Client: The target is the Ecp2 effector protein domain-containing protein from Puccinia graminis f. sp. tritici: MTKMAVYTFFFLISLSTRSSILATDKICSATFTANKDDCAKARTFIPYTGPADNQVFDSKDVEKGKSGTCRISVSSKGDAANASASKKDIEAAIDDILSCSNSAGIAVIQGKVGTFEIDISQP

The starting nanobody, numbered sequentially along its chain, is: QVQLVESGGGLVQAGGSLRLSCAASESSFSILEMGWFRQAPGPEREFVATIYPRLGIAYYRNSVKGRFTISRDNAKNTVYLQMNNMKPEDTAVYYCAARLLSDIGDPDELKYWGQGTQVTVSS

In silico complex, binder last:
Amino acid sequence: MTKMAVYTFFFLISLSTRSSILATDKICSATFTANKDDCAKARTFIPYTGPADNQVFDSKDVEKGKSGTCRISVSSKGDAANASASKKDIEAAIDDILSCSNSAGIAVIQGKVGTFEIDISQP
Amino acid sequence: QVQLVESGGGLVQAGGSLRLSCAASESSFSILEMGWFRQAPGPEREFVATIYPRLGIAYYRNSVKGRFTISRDNAKNTVYLQMNNMKPEDTAVYYCAARLLSDIGDPDELKYWGQGTQVTVSS
């Protein structure tokens, strides 16, 4: 591998790391296993608002998507009236939980405004 | 069963500082979300601050942001609430509360509570 190939590889890794600036506090489930195909459907029921290239989650309620063995819950934490998190960051948090061996657990992210908890659990 | 023991309450003058401590049972500390709630005479218990266990992501009630800091010491199985620039409206009984993150369910339900410690801020 040439020096240019090695530099290019490091640059791509750095870009990917910067693009994934999501800070998470994740714990995988010890007891429950979700089906990944069910979760792929369940996540489509999470409500987002805004234009297609900048969708956000800004509900004040716990919002749940369910399909088969998979329930995905998204909620804001604390009392911020204008809490919002990008769909991109919530989707990344869901992917992070799905990387658990059980495809279930909890992740916590910092939104644009406020803190958000995402969990994948039994329906 | 998680046990929580608060300490550090007392009397302080407005503008002063106080530090609360909450020691948790050893076996569960690494998977506890822990925080503080307070209850003034009359109204319901209100959220103050919480901290997540892995990365230490914390969130605060808006009225205490910038004045209060929550932190955790994993070696002592203890969470602290540093309260600076205290105001008479901070007067309350302060309760330590916790949730096991392995118990995936309703994300707003804290299940373990301490006995409370009185904090009084004089004018």
């Amino acid at each position: 591998m040439t020096k240019m190939a090695v530099y290019t590889f490091f640059f791509l890794i750095s870009l990917s790391t910067r693009s994934s600036i999501l800070a998470t506090d994740k714990i995988c489930s010890a007891t429950f296993t979700a089906n990944k195909d069910d979760c792929a459907k369940a996540r489509t029921f999470i409500p987002y608002t805004g234009p297609a290239d900048n969708q956000v989650f800004d509900s004040k309620d716990v919002e749940k998507g369910k399909s088969g063995t998979c329930r995905i819950s998204v909620s804001s934490k604390g009392d911020a009236a204008n809490a919002s998190a990008s769909k991109k960051d919530i989707e990344a948090a869901i992917d992070d939980i799905l990387s658990c061996s059980n495809s279930a657990g909890i992740a916590v992210i910092q939104g644009k405004v406020g803190t958000f908890e995402i969990d994948i659990s039994q329906p | 069963q998680v046990q929580l023991v608060e300490s550090g309450g007392g009397l302080v003058q407005a503008g002063g500082s106080l530090r609360l401590s909450c020691a948790a049972s050893e076996s569960s500390f690494s998977i506890l979300e822990m925080g503080w709630f307070r209850q003034a005479p009359g109204p319901e218990r209100e959220f103050v601050a919480t901290i997540y266990p892995r990365l230490g992501i914390a969130y605060y009630r808006n009225s205490v942001k910038g004045r209060f800091t929550i932190s955790r010491d994993n070696a002592k199985n203890t969470v602290y609430l540093q309260m600076n620039n205290m105001k008479p409206e901070d007067t309350a009984v302060y309760y330590c509360a916790a949730r096991l993150l392995s118990d995936i369910g309703d994300p707003d339900e804290l299940k373990y509570w301490g006995q409370g410690t009185q904090v009084t801020v004089s004018s």

Consultant: All structures here, and all verdicts on whether a mutation strengthens, weakens or preserves binding, are computed rather than measured.

Client: What does A58P do? The binder's Ala58, in CDR2, only grazes the target's Gln110 and Thr115.

Consultant: It is predicted to be deleterious. Pro58 makes a backbone hydrogen bond to Thr115, so its contacts don't explain the decline, though proline may strain the local backbone. The starting design remains the reference, the best so far against which each variant is compared.

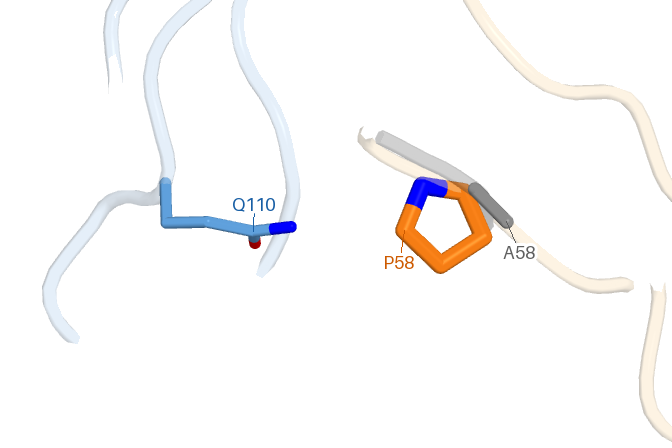
A58P near the target's Gln110, with the old side chain gray, the new one orange and target residues blue. In every panel, a dashed line is a polar contact in that particular model; the description keeps to bonds found in a majority of the models.

Client: What about L55T+L101R+D108L? In CDR2, Leu55 rests on the target's Thr24 and Asp25, with a backbone hydrogen bond to the latter. In CDR3, Leu101 lies against the target's Ile27 and Ile106, and Asp108 pairs with its Lys77.

Consultant: The modelled interface deteriorates sharply, leaving no reliable binding arrangement. The variant shortens one packing side chain, puts a charge against two isoleucines and removes a salt bridge. Any of these could contribute.

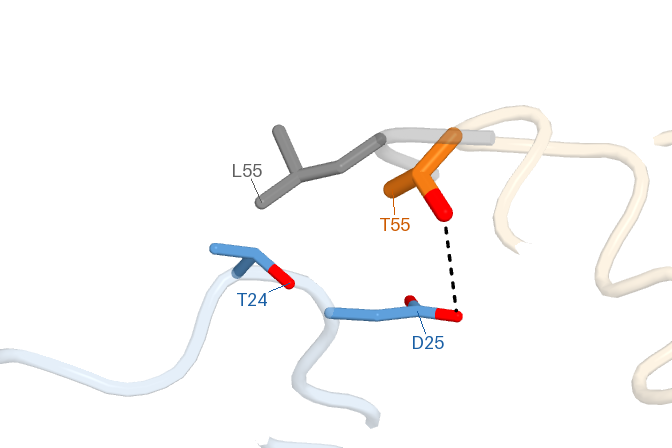
L55T beside the target's Thr24 and Asp25.

Client: And D106S? The binder's Asp106, in CDR3, has no lasting contact with the target.

Consultant: This one is computed to be favorable and becomes the reference. Ser106 just brushes the target's Thr31, while the binder's Ser102 gains a backbone-to-backbone hydrogen bond with Ala30. The binder's Ile104 leaves Ser121, and Pro107 and Asp108 lose their bonds to the target's Lys77. Removing the charge may let the loop settle differently, with the new backbone pairing helping to offset those losses.

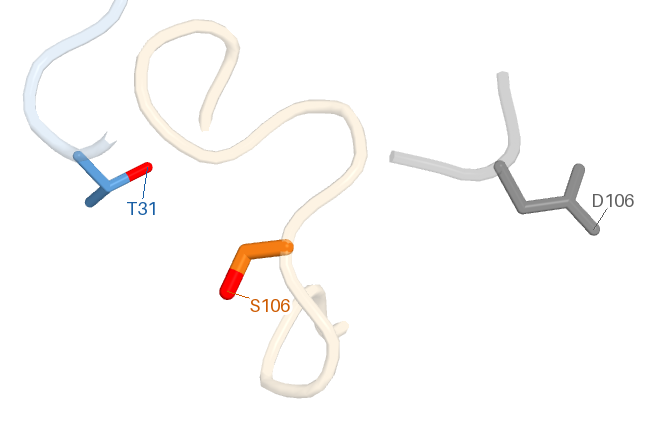
D106S near the target's Thr31.

Client: How does I57P fare? Ile57 in CDR2 sits against the target's Val108, Ile109 and Thr115.

Consultant: The mutation is predicted to be deleterious. Pro57 retains only Val108. Nearby, the binder's Arg54 and Leu55 lose their backbone hydrogen bonds to Asp25, and Leu55 comes away from Thr24. Proline probably both covers less hydrophobic surface and distorts the loop.

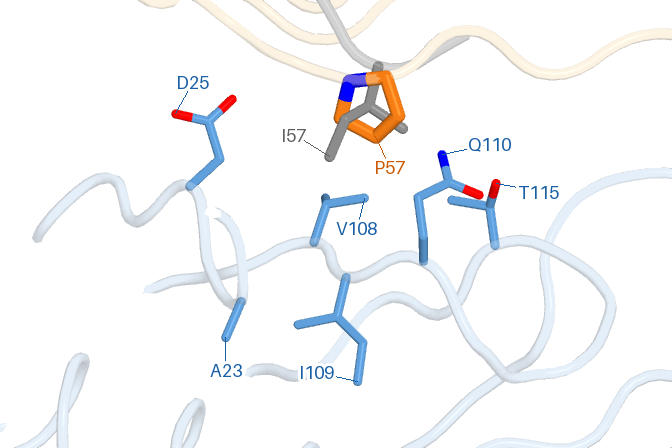
I57P among the target's Asp25, Val108, Ile109 and Thr115.

Client: Take Y52N+Y59F+S102A. Tyr52 in CDR2 leans on the target's Val108 and hydrogen-bonds to Glu117. Tyr59 covers its Lys77, Gly78 and Thr115, and Ser102 has that backbone bond to Ala30.

Consultant: The combination is computed to be strongly unfavorable, and the complex cannot be modelled with confidence. Alanine could in principle keep a backbone bond, which makes the tyrosine replacements the likelier causes, but this variant doesn't separate them.

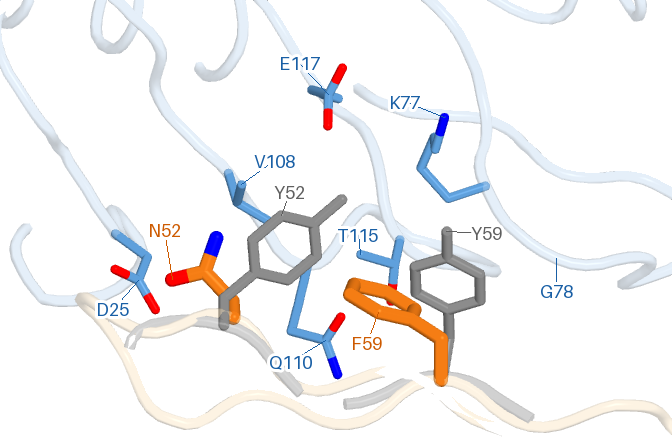
Y52N and Y59F with the target's Lys77, Gly78, Val108, Thr115 and Glu117.

Client: What happens with L100K? Leu100 in CDR3 makes no consistent contact with the target.

Consultant: The modelled interface improves, and Lys100 joins Ser106 in the reference. Lysine makes no consistent contact either, so the contacts offer no explanation. An indirect effect on loop shape or charge is possible.

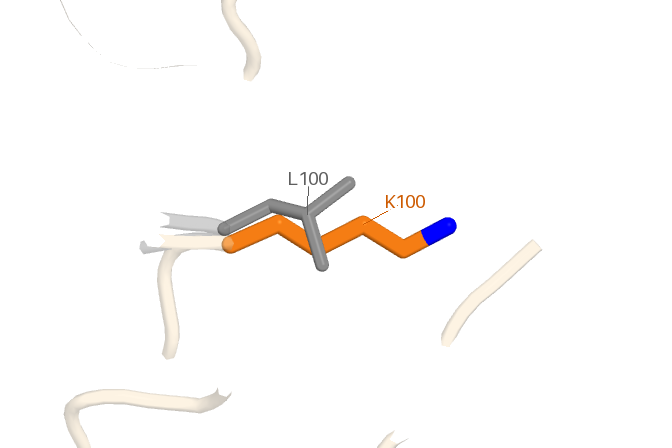
L100K, with no target residue close enough to be drawn.

Client: And D103E? Asp103 in CDR3 lightly touches the target's Ala30 and Thr31.

Consultant: The prediction is that it is deleterious. Glu103 finds no stable partner, the binder's Tyr52 loses packing against Glu117, and its Ile104 loses Asp119. With the charge unchanged, the extra length may be unsettling the loop.

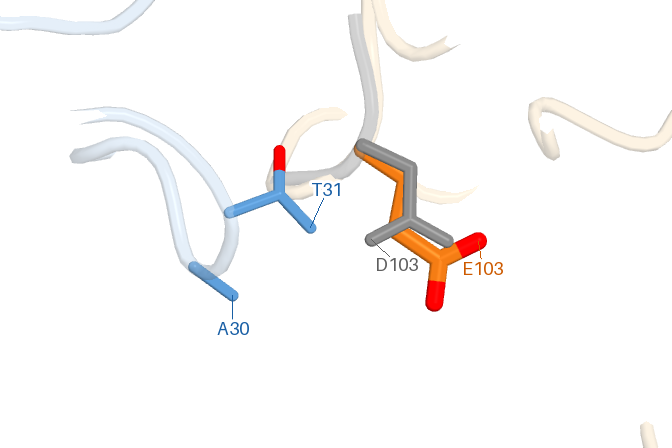
D103E near the target's Ala30 and Thr31.

Client: What about G105D+P107F+D108E, all in CDR3? Gly105 skims the target's Ser121 and Gln122, Pro107 skims Gln122, and Asp108 now has no regular partner.

Consultant: Together they are computed to be unfavorable. None of the new side chains engages the target consistently, and again Tyr52 loses packing on Glu117 and Ile104 on Asp119. The loop seems to give up existing contacts without finding replacements.

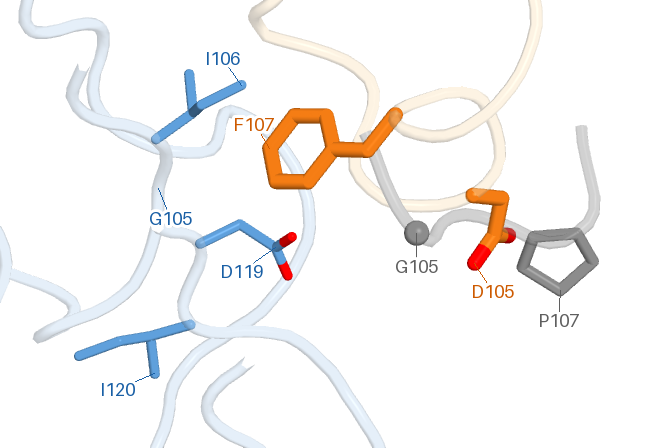
G105D and P107F near the target's Gly105, Ile106, Asp119 and Ile120.

Client: And P107F alone, replacing the proline that skims the target's Gln122?

Consultant: The modelled interface deteriorates. Phe107 still only grazes Gln122, while the binder's Tyr52 loses packing on Glu117 and its Asn62 loses a hydrogen bond to the backbone of Asp79. In this arrangement the ring apparently has little to lie against.

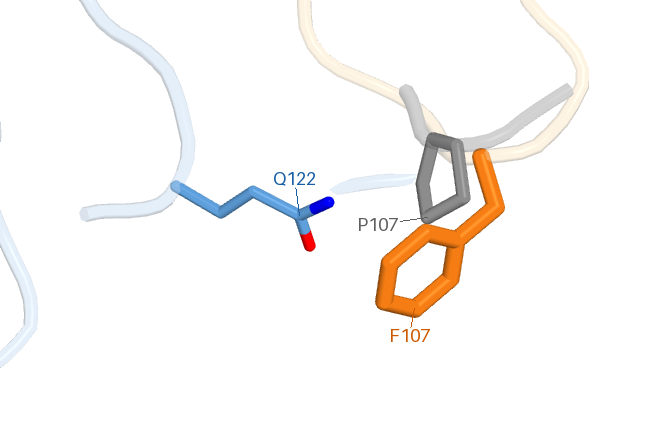
P107F beside the target's Gln122.

Client: How about F29S+G105D+P107F? Phe29 in CDR1 has no persistent target contact, and Gly105 and Pro107 sit lightly by the target's Ser121 and Gln122.

Consultant: This variant is predicted to be beneficial, and all three mutations enter the reference. The binder shifts on the target. Asp105 forms a salt bridge with Arg71, and Phe107 settles against Lys64 and Ser73. The binder's Leu32 gains the target's Ile106, Glu33 pairs with Lys77, and Phe47 meets Gly78. In exchange, the binder's Ile31 leaves Ile27, and Tyr52 loses packing on Asp25 and Glu117.

Ser29 itself holds no contact. It may permit the shift that gives the CDR3 side chains partners, but it is not tested alone, and the earlier triple variant also carries D108E. The credit belongs to the combination.

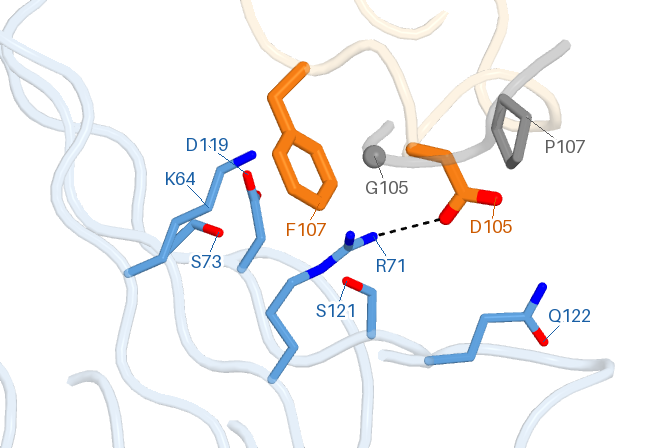
G105D and P107F with the target's Lys64, Arg71, Ser73, Asp119, Ser121 and Gln122.

Client: What does Y59F do by itself? Tyr59 still covers the target's Lys77, Gly78 and Thr115.

Consultant: It is computed to be strongly unfavorable. Phe59 keeps Lys77 and Thr115 but loses Gly78. The binder's Arg61 loses its packing and salt bridge with Asp79, and Leu55 leaves Lys26, although Tyr52 gains packing on Lys77, Ile106 and Glu117. The hydroxyl may help seat the binder against this polar loop, though no specific hydrogen bond from it is evident.

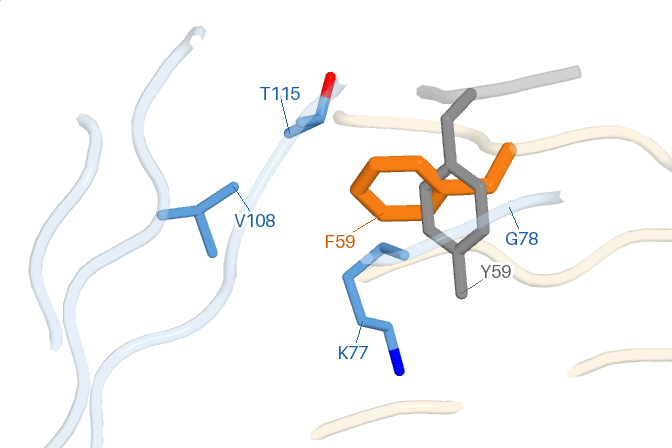
Y59F with the target's Lys77, Gly78, Val108 and Thr115.

Client: And L55Y? Leu55 now nestles among the target's Asp25, Lys26, Ile27 and Val108.

Consultant: The modelled interface deteriorates severely. Tyr55 hydrogen-bonds to the backbone of Asp25 and keeps those packing partners except Lys26. However, the binder's Ile57 loses Asp25, Tyr59 loses Thr115, and Arg61 loses packing on Asp79. The site seems to fit leucine closely, so a large ring may displace its neighbors at a cost that one hydrogen bond cannot repay.

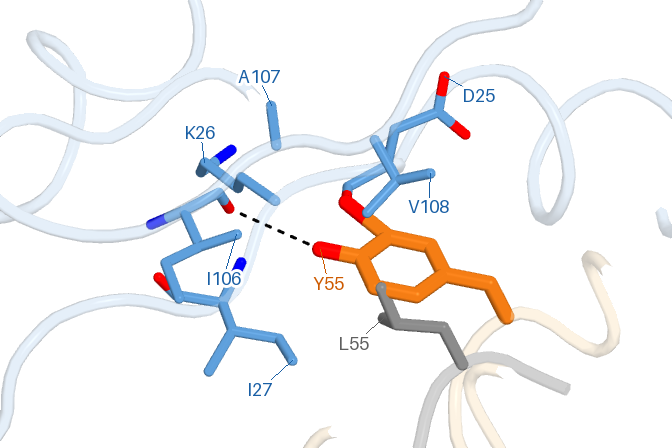
L55Y among the target's Asp25, Lys26, Ile27 and Val108.

Client: What about R99Y+I104V+F107Q in CDR3? Arg99 forms a salt bridge with the target's Glu117, near the like-charged Lys77. Ile104 contacts the target's Ile106 and Asp119, and Phe107 its Lys64 and Ser73.

Consultant: These are predicted to be deleterious as a set. Tyr99 has no stable contact, Val104 keeps only Ile106, and Gln107 lies against Arg71, which loses its salt bridge to the binder's Asp105. Losing two ion pairs and some packing probably outweighs any relief of repulsion from Lys77, though the individual shares are unknown.

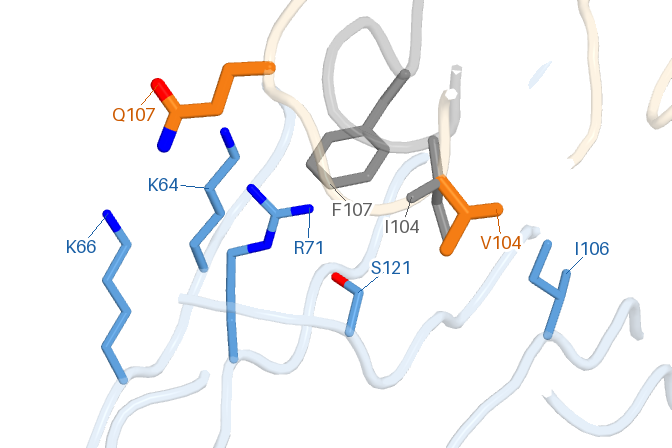
I104V and F107Q with the target's Lys64, Lys66, Arg71, Ile106 and Ser121.

Client: How does Y59S fare, replacing the tyrosine over the target's Lys77, Gly78 and Thr115?

Consultant: It is computed to be unfavorable, though less so than Y59F. Ser59 scarcely reaches those three residues. The binder's Asn62 gains packing on Asp79, while Leu55 loses Lys26. Taken together, the two substitutions suggest that both ring and hydroxyl matter, and that a small polar group is tolerated better than a bare ring.

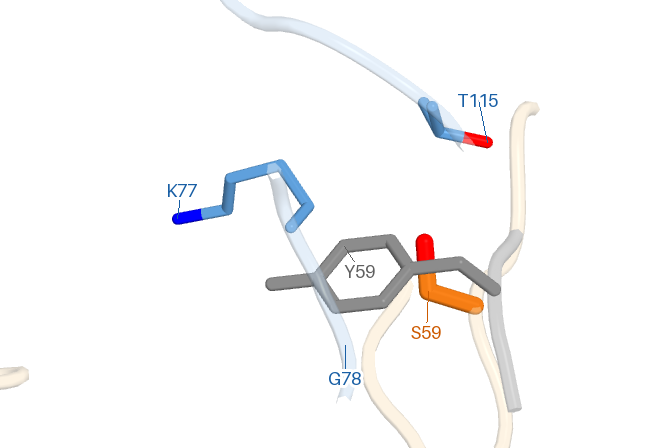
Y59S with the target's Lys77, Gly78 and Thr115.

Client: And Y52Q? Tyr52 rests on the target's Val108 and hydrogen-bonds to Glu117.

Consultant: The mutation is predicted to be highly deleterious, with no trustworthy placement of the binder. Glutamine can donate a hydrogen bond, but presumably lacks the flat surface and rigid reach that let tyrosine serve both partners.

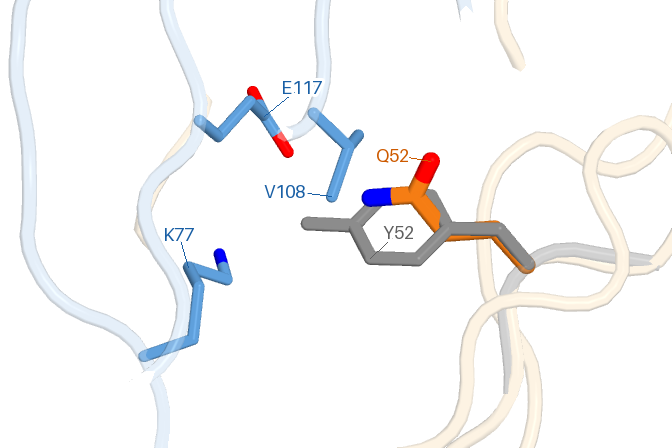
Y52Q with the target's Lys77, Val108 and Glu117.

Client: What about Y52H+L55K+R99A? Tyr52 and Arg99 both bond to the target's Glu117, and Leu55 fills the site by its Ile27 and Val108.

Consultant: The modelled interface deteriorates drastically, and no dependable arrangement emerges. Both partners of Glu117 are replaced, and a charge is introduced at a partly hydrophobic site. That fits the other results at these positions, without singling out one mutation.

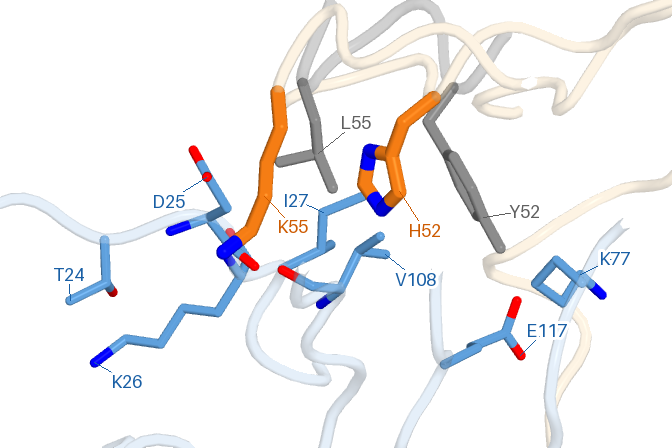
Y52H and L55K with the target's Asp25, Lys26, Ile27, Lys77, Val108 and Glu117.

Client: Which design is best overall?

Consultant: The one carrying F29S+L100K+G105D+D106S+P107F. It has a confidently modelled interface and is predicted to bind far better than the start.

Its sequence is: QVQLVESGGGLVQAGGSLRLSCAASESSSSILEMGWFRQAPGPEREFVATIYPRLGIAYYRNSVKGRFTISRDNAKNTVYLQMNNMKPEDTAVYYCAARKLSDIDSFDELKYWGQGTQVTVSS

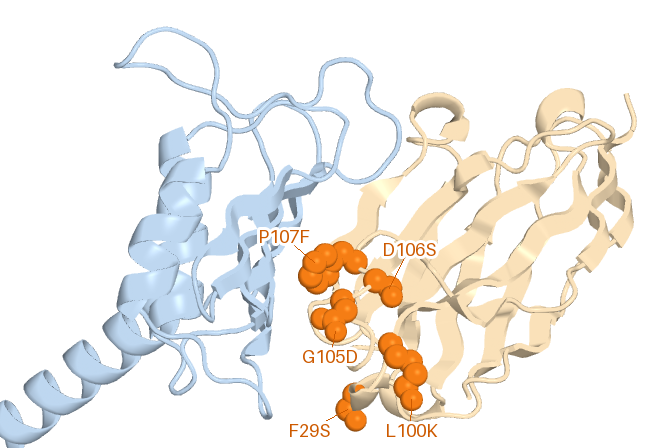
The final complex, with the target pale blue, the binder pale orange and side chains that differ from the start as orange spheres.

Client: So what does this target want from a binder?

Consultant: The predictions favor aliphatic side chains over the target's Ile27, Ile106 and Val108, supplied by the binder's Leu32, Leu55, Ile57, Leu101 and Ile104. They favor tyrosine at binder position 52, spanning Val108 and Glu117, and at 59, covering Lys77, Gly78 and Thr115. Single mutations give the clearest support for Tyr52, Leu55, Ile57 and Tyr59.

Around that core, the favored design matches charges: the binder's Glu33, Arg61, Arg99 and Asp105 pair with the target's Lys77, Asp79, Glu117 and Arg71, respectively. The binder's Phe107 adds a ring against Lys64 and Ser73, but this and Asp105 are favored only in the combination with Ser29. Lys100 and Ser106 help with little or no direct contact.

The predictions argue against proline at binder positions 57 and 58, a bulky ring at 55, lengthening Asp103, and replacing either interface tyrosine, even with something as similar as phenylalanine at 59.